# Antibody Fv designs against a VRR-NUC domain protein

A phenylalanine on a β-strand, flanked in sequence by helices rich in glutamate, marked this site on the target, a VRR-NUC domain-containing protein from the Bacteroidota/Chlorobiota group. All structures and binding outcomes described here were computed predictions, and none was measured.

Target sequence: MRESDIQRKILKYLESQGGYAVKVVVANRSGVPDILYCLDGEFWAFEVKSPKGKQSPLQAWNQEQIEKAGGKYFVICSIEEVKQILGEYAKRKGNLQPTPN

Starting design: VH: DVQLQESGPSLVKPSQTLSLTCSVTGDSITDRRWSWIRKFPGNRLEYMGFVDFSGDTVYNPSLKSRISITRDTSKNQYYLDLNSVTTEDTATYYCANRQLEYWGQGTLVTVSA VL: DIVLTQSPATLSVTPGNSVSLSCRASQSVSVFLHWYQQKSHESPRLLIKYAAVRESGIPSRFSGSGSGTDFTLSINSVETEDFGMYFCQQDDQRPYTFGGGTKLEIK

In silico complex, binder last:
């Protein structure tokens, strides 16, 4: 399966979970994560790589900046990993009171 | 595959600087962020800090004035210097990438007079 | 600093039985809680990342769950090679911290 097909499936899944997901096609800087996702007012980023792929220096720099700004950054290689992350997140949301910011 | 190996003295006297080397193979150290972790007697682990792609460092505040992490990209090595050690710095020291996916085998450093 | 409290400190189990190990964070770490195994004279080994994602090469008897402050590592049908120390670790907020560990030992 091509990476673009994996990303398309991930986008559809994320949208089904009630968040806002976009694929980054063009950005003003190199090495930005493949998918940006807004969930419950939080900034989430997904970097999609092959199972043996490694993060480039520019990708790692972008991860640092996103995390420093309060965003969450995930390096994943399959839609199944995304489903596991969101599945655990959904359990916390269902078991906790909404937290005021 | 990425492999890491710590090297350095196993015994350091109090007040001296503990200096360790991590040799990395299977990857260029410019491709990742690299960290030091230590495990005290009694199984307590501490994340000491890391060095990033540009050579910038992030340190655990508990160590801030004593710790230095540096690298030599030509040797594919990075280093730990811990100043003014005491017997409380006796621990097994590990190198690893920032995300703690790949670990060295660890090296025991004893601080004793 | 985020304190990770692991319980129990020691867990004695007969091989073939299942166990659950607890890790509680002093404040939310979202899903950024990871589990490590360390056997005697070995370095730590990543088992579970992002609370629930099994690392490549880890047997399916290991699973993780939880988000926020309350996390569990489950080992279904413990094998003799599973005895050793288990640590949770968070990298949601600096400084990154570890739990105090749970020793899994033969009953």
């Amino acid at each position: 399966m091509r990476e673009s097909d994996i990303q398309r499936k991930i986008l559809k899944y994320l949208e089904s979970q009630g968040g806002y997901a976009v694929k980054v096609v063009v950005a003003n800087r190199s090495g930005v994560p493949d998918i940006l996702y807004c969930l419950d007012g939080e900034f989430w980023a997904f970097e999609v790589k092959s199972p043996k792929g490694k993060q480039s220096p520019l990708q790692a720099w972008n991860q640092e900046q996103i995390e420093k700004a309060g965003g969450k950054y995930f390096v994943i290689c399959s839609i199944e990993e995304v489903k596991q992350i969101l599945g655990e997140y959904a359990k916390r949301k269902g078991n906790l009171q909404p937290t005021p910011n | 595959d990425v492999q890491l190996q710590e090297s350095g003295p196993s015994l350091v006297k109090p007040s001296q600087t503990l200096s360790l080397t991590c040799s990395v193979t299977g990857d260029s150290i410019t491709d990742r962020r690299w960290s030091w972790i230590r495990k005290f007697p009694g199984n307590r682990l501490e994340y000491m800090g890391f060095v990033d792609f540009s050579g910038d460092t992030v340190y655990n505040p508990s160590l801030k004035s004593r710790i230095s992490i540096t690298r030599d990209t030509s040797k594919n090595q990075y280093y730990l210097d811990l100043n003014s050690v005491t017997t409380e710095d006796t621990a097994t020291y590990y190198c690893a990438n920032r995300q703690l996916e790949y670990w060295g085998q660890g090296t025991l450093v004893t601080v004793s007079a | 600093d985020i304190v990770l409290t692991q319980s129990p400190a020691t867990l004695s189990v007969t091989p073939g039985n299942s166990v659950s190990l607890s890790c509680r964070a002093s404040q939310s770490v979202s899903v950024f809680l990871h589990w490590y195994q360390q056997k005697s004279h070995e370095s730590p080994r990543l088992l579970i990342k992002y609370a629930a994602v099994r690392e490549s090469g880890i047997p399916s008897r290991f699973s993780g769950s939880g988000s926020g402050t309350d996390f569990t590592l489950s080992i279904n049908s413990v094998e003799t090679e599973d005895f050793g120390m288990y640590f949770c670790q968070q990298d949601d907020q600096r400084p990154y911290t570890f739990g105090g560990g749970t020793k899994l030992e033969i009953k």

HC and LC denote the binder's heavy and light chains, numbered sequentially along each chain and not by an antibody scheme.

In the starting model, LC V31, F32 and Y50 gathered around that phenylalanine, target F74, while LC A52 and V53 rested on the helix that followed it. HC F53 lay against target P57 and A60. Salt bridges joined HC D27 and D31 to target K54, HC R33 and LC R94 to target E64, and LC D92 to target K72.

Design 1. HC F50->L, in CDR-H2, scored about level with the starting design. The phenylalanine had only grazed target E64, and the leucine made no lasting contact, so the ring appeared to contribute little. The starting design was kept.

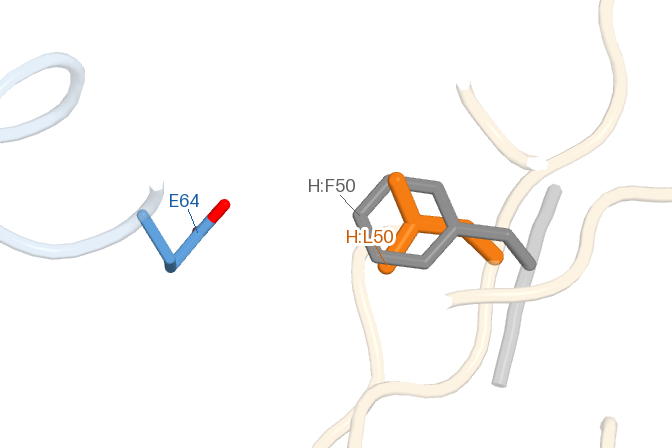
HC F50->L is shown near target E64, with the old side chain in gray, the new one in orange and the target in blue. Dashes in these pictures mark polar contacts in a single prediction; the description keeps to bonds found in a majority of the models.

Design 2. HC D31->N, in CDR-H1, gave a predicted gain and became the best design so far. The aspartate had paired with target K54, whereas the neutral asparagine lay against target P57 and formed a backbone-to-backbone hydrogen bond with target W61. HC D27 also let go of target K54, HC R32 settled against target A60, and HC F53 exchanged target A60 for Q65 and K68. Removing the charge may have let the heavy chain sit more favorably along this helix.

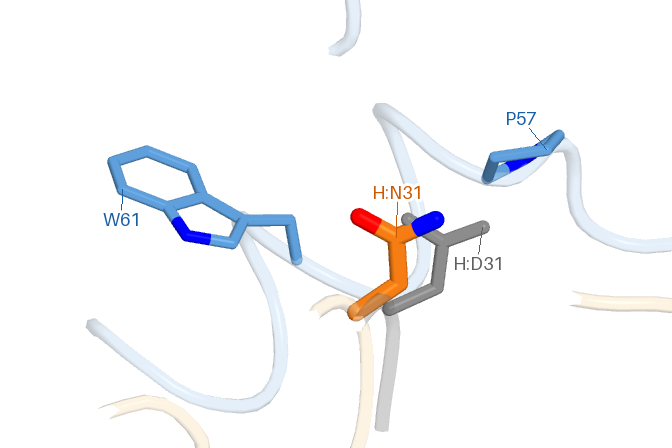
HC D31->N is shown with target P57 and W61, the old binder laid onto the new pose.

Design 3. With LC Y50->I, in CDR-L2, the modelled interface deteriorated sharply, and the mutation was dropped. The tyrosine had rested against target F74 and I85 and hydrogen-bonded to the backbone of target V75. The isoleucine variant could not be placed reliably on the target. A short, branched side chain probably could not replace the ring's reach or its hydroxyl group.

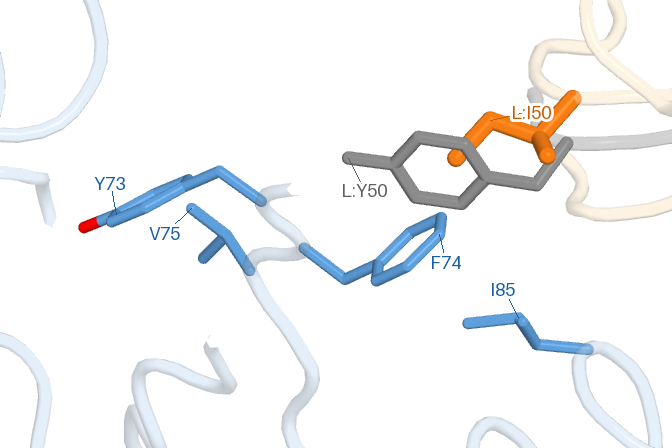
LC Y50->I is shown with target Y73, F74, V75 and I85.

Design 4. LC D92->G, in CDR-L3, scored far below the best design so far and was discarded. The aspartate had formed a salt bridge with target K72, and with glycine the binding pose became uncertain. Loss of the charge pair was a likely cause, although glycine may also have loosened the loop.

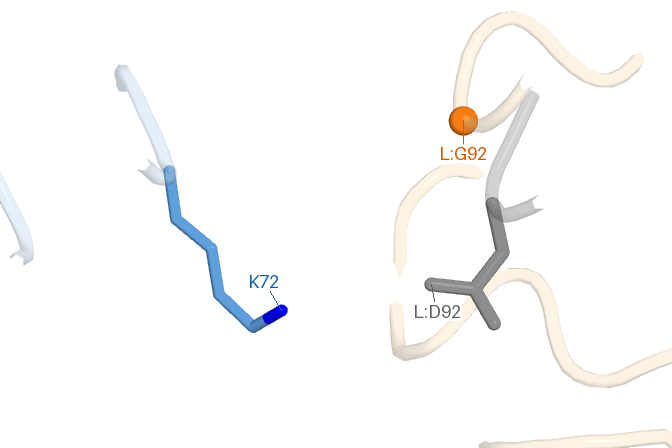
LC D92->G is shown beside target K72.

Design 5. LC Y96->F, in CDR-L3, brought a predicted loss and was not kept. Neither residue maintained contact with the target, so the contacts did not explain the cost of removing the hydroxyl.

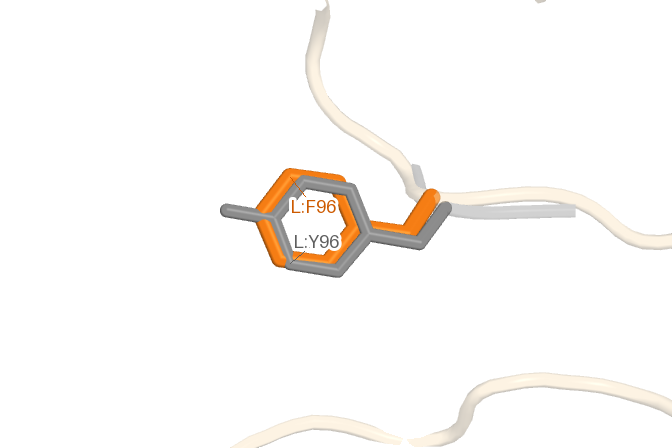
LC Y96->F is shown with no target residue close enough to draw.

Design 6. HC R98->E, in CDR-H3, produced a large predicted loss, and the arginine stayed. In the best design so far it had formed a salt bridge with target E67, while the glutamate variant had no dependable pose. The reversal presumably replaced attraction with repulsion at this acidic part of the helix.

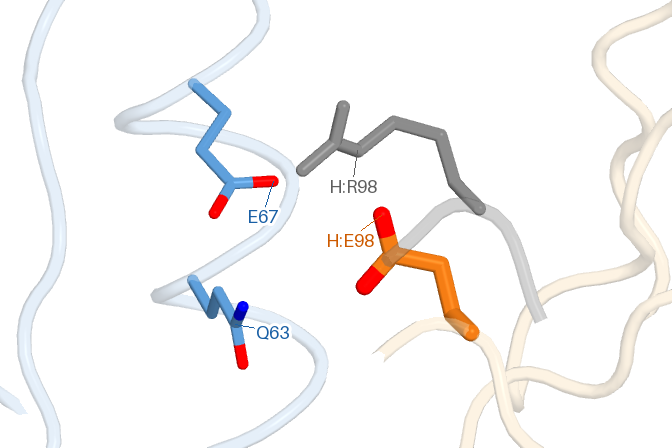
HC R98->E is shown with target Q63 and E67.

Design 7. After HC D56->Y, in CDR-H2, the design scored far below the best so far and was set aside. The aspartate had paired with target K68, and the tyrosine variant could not be positioned with confidence. The missing negative charge, the bulk of the ring or both may have been responsible.

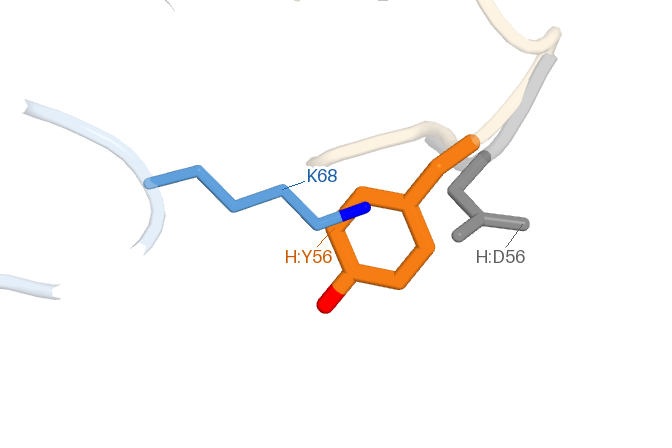
HC D56->Y is shown with target K68, the variant laid onto the earlier design's pose.

Design 8. LC V53->I, in CDR-L2, made the modelled interface deteriorate, so valine was retained. Both side chains lay against target E81 and I85. Nearby, however, LC K49 and Y50 lost their hydrogen bonds to the backbone of target V75, and LC Y50 bonded to the backbone of target Y73 instead. The extra carbon may have nudged the loop out of position along the strand.

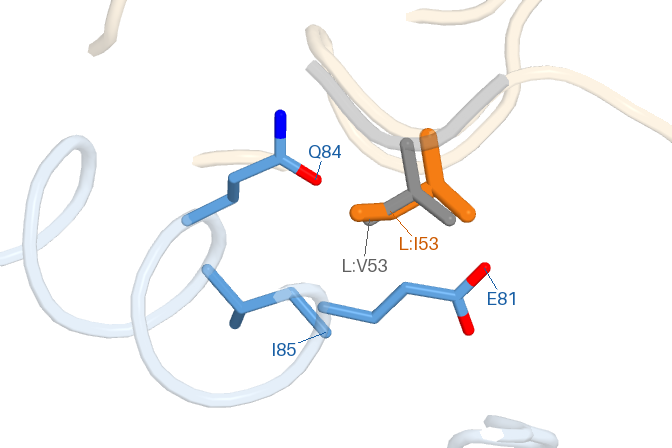
LC V53->I is shown with target E81, Q84 and I85.

Design 9. LC R94->K, in CDR-L3, scored above the best design so far and was carried forward alongside HC D31->N. The arginine no longer held its starting salt bridge, and neither it nor the lysine steadily touched the target. The contact changes lay in the heavy chain: HC R32 left target A60 for a hydrogen bond to the backbone of target Q55, and HC D52 came against target E64 despite their like charges. The backbone hydrogen bonds from HC N31 to target W61 and from HC R33 to target E64 disappeared. The benefit was probably indirect, and no single contact clearly accounted for it.

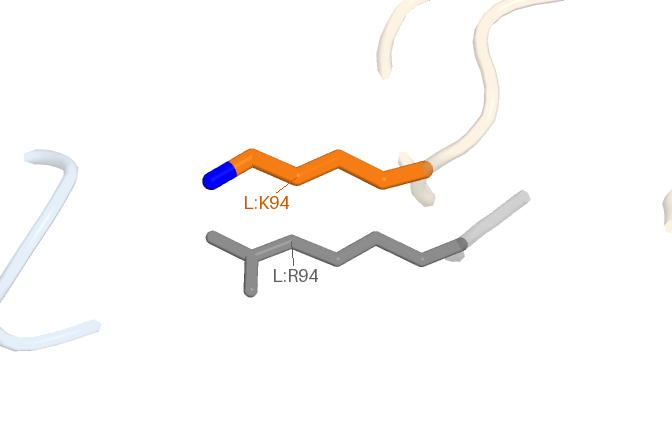
LC R94->K is shown with no target residue within drawing range.

Design 10. LC Y96->F, now made with LC K94 present, gave no appreciable predicted change and was not adopted. Again, neither ring engaged the target. HC R98 formed a salt bridge with target E67 in this model, without any evident net benefit.

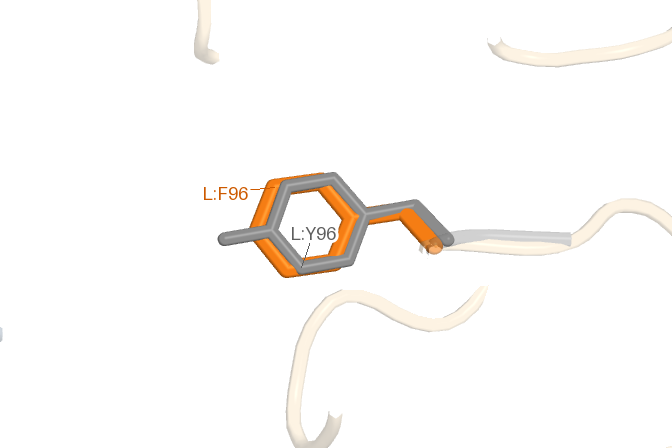
LC Y96->F is shown without target residues, none being near enough.

Design 11. LC Y50->E led to a large predicted loss and was rejected. The tyrosine had packed against target F74 and I85 and bonded to the target V75 backbone, but no reliable pose emerged with glutamate. A carboxylate probably suited this nonpolar patch poorly. Together with design 3, this suggested that neither a polar group nor an aliphatic side chain could stand in for the tyrosine ring.

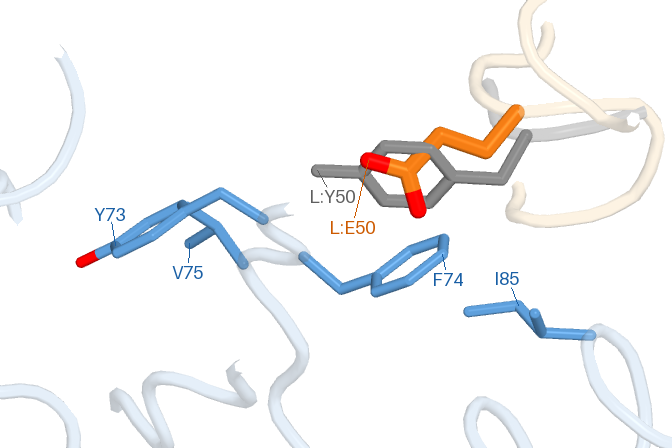
LC Y50->E is shown with target Y73, F74, V75 and I85, the variant laid onto the earlier design's pose.

Design 12. With HC I29->V, in CDR-H1, the modelled interface improved, and the mutation joined those already kept. Neither residue had a persistent target contact, which left the gain unexplained. The smaller side chain might have altered how the loop packed within the antibody.

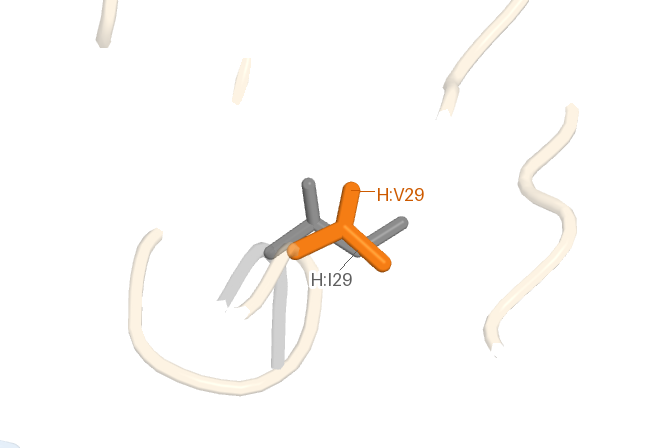
HC I29->V is shown with no target residue close enough to include.

Design 13. LC Y96->F, this time with HC V29 also present, scored about the same as the best design so far, and tyrosine stayed. The position still made no sustained contact with the target. Removing its hydroxyl had thus been unfavorable in one background and neutral in two.

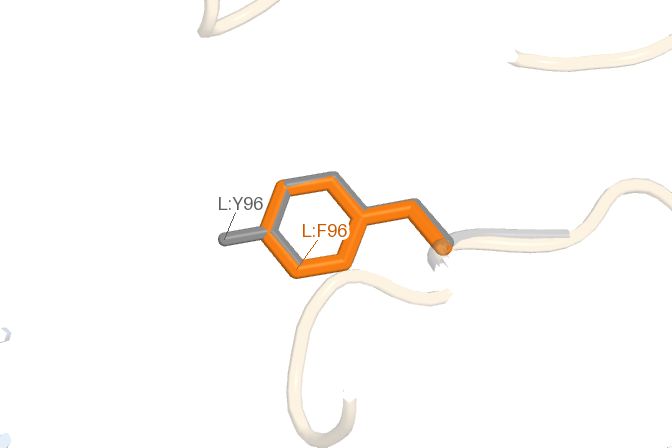
LC Y96->F is shown with the target too distant to draw.

Design 14. HC R32->E, in CDR-H1, scored below the best design so far and was dropped. The arginine had hydrogen-bonded to the backbone of target Q55, despite lying near the positive charge of target K54. The glutamate only brushed target A60. HC D27 regained its salt bridge with target K54, while LC S67 lost its packing against target R92. A glutamate side chain cannot donate a hydrogen bond as arginine does, and that loss may have outweighed any relief of charge repulsion.

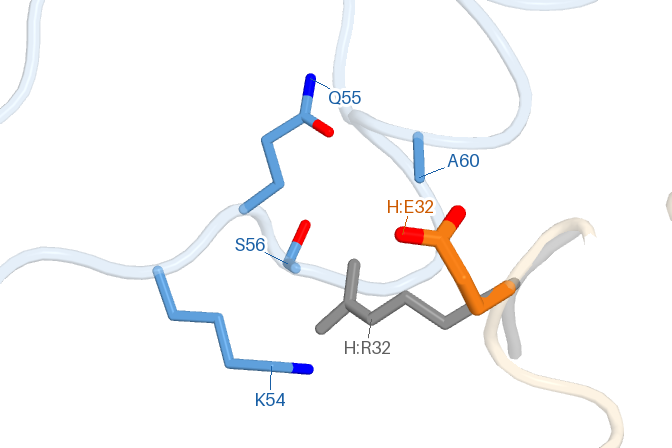
HC R32->E is shown with target K54, Q55, S56 and A60.

Design 15. For LC V31->K, in CDR-L1, the predicted loss was large, and valine remained. The valine had nestled against target F74 and Y89, whereas the lysine variant found no convincing placement. A long, charged side chain was probably hard to accommodate against these aromatic rings.

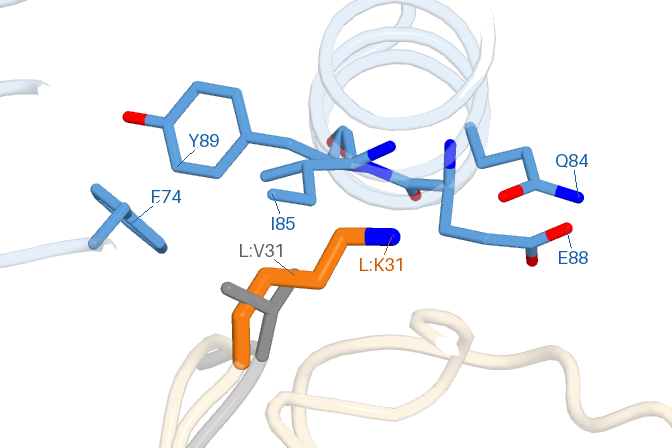
LC V31->K is shown with target F74, Q84, I85, E88 and Y89, the variant laid onto the earlier design's pose.

Design 16. HC D52->K, in CDR-H2, made the modelled interface deteriorate greatly and was not kept. The aspartate had sat against the like-charged target E64 but had also formed a salt bridge with target K68. The lysine kept only the contact with target E64. Elsewhere, HC R33 traded target E67 for a salt bridge with E64 and a hydrogen bond to Q63, and HC D27 paired with target K54. HC N31 lost target P57, and HC R32 lost target Q55. Reversing the charge near target K68 seemed to have shifted the heavy chain into a less favorable position.

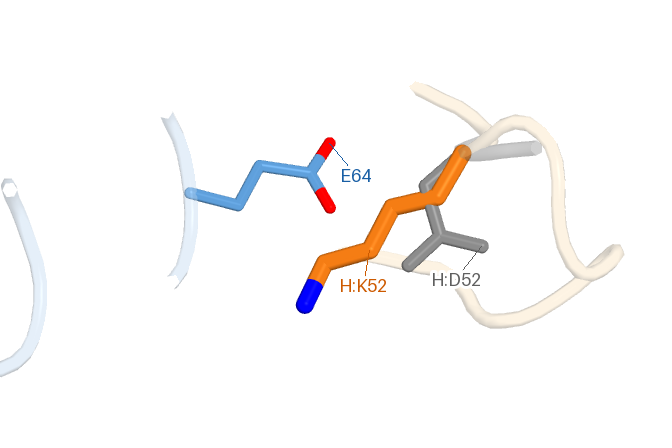
HC D52->K is shown with target E64, the old binder laid onto the new pose.

The best design overall was design 12, which carried HC I29->V/D31->N and LC R94->K. It scored far above the starting design, and its interface was predicted with confidence.

Final design: VH: DVQLQESGPSLVKPSQTLSLTCSVTGDSVTNRRWSWIRKFPGNRLEYMGFVDFSGDTVYNPSLKSRISITRDTSKNQYYLDLNSVTTEDTATYYCANRQLEYWGQGTLVTVSA VL: DIVLTQSPATLSVTPGNSVSLSCRASQSVSVFLHWYQQKSHESPRLLIKYAAVRESGIPSRFSGSGSGTDFTLSINSVETEDFGMYFCQQDDQKPYTFGGGTKLEIK

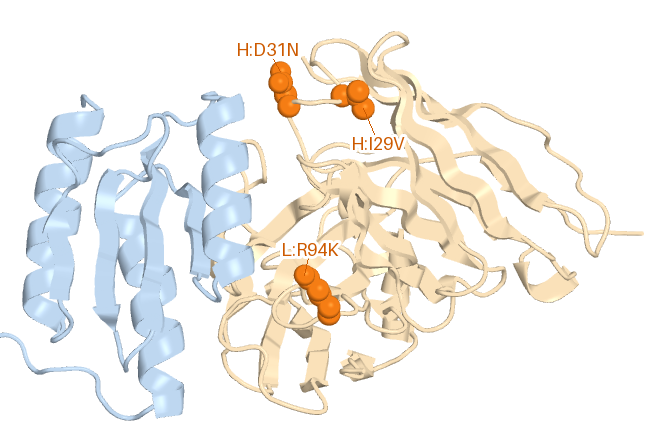
The whole final complex is shown with the target in pale blue, the binder in pale orange and the side chains that differ from the start as orange spheres.

The predictions favored a binder that covered target F74, I85 and Y89 with uncharged light-chain side chains: a small hydrophobic residue at LC 31, and a tyrosine at LC 50 that also reached the backbone of target V75. Valine was preferred to isoleucine at LC 53. LC F32 against target K72 and F74, LC K49 at target V75, and LC G66 and S67 at target E88 extended this surface, though none was tested by mutation.

Around that patch, the models favored complementary charges, with aspartate at LC 92 for target K72 and at HC 52 for target K68. HC D56 and R98 were also worth retaining, although their salt bridges were not steady features of the final model. In CDR-H1, the preference was for neutral asparagine at HC 31 against target P57, and arginine at HC 32 for the backbone of target Q55. The untested HC R33, F53 and Q99 covered the target helix from A60 to E67. Valine at HC 29 and lysine at LC 94 were favored without any lasting target contact.

The predictions argued against putting charge into the aromatic patch, adding bulk at LC 53, or removing the acidic partners of target K68 and K72. They also disfavored reversing the charge at HC 32 or HC 52, where an apparent clash of like charges accompanied a contact that seemed to matter more.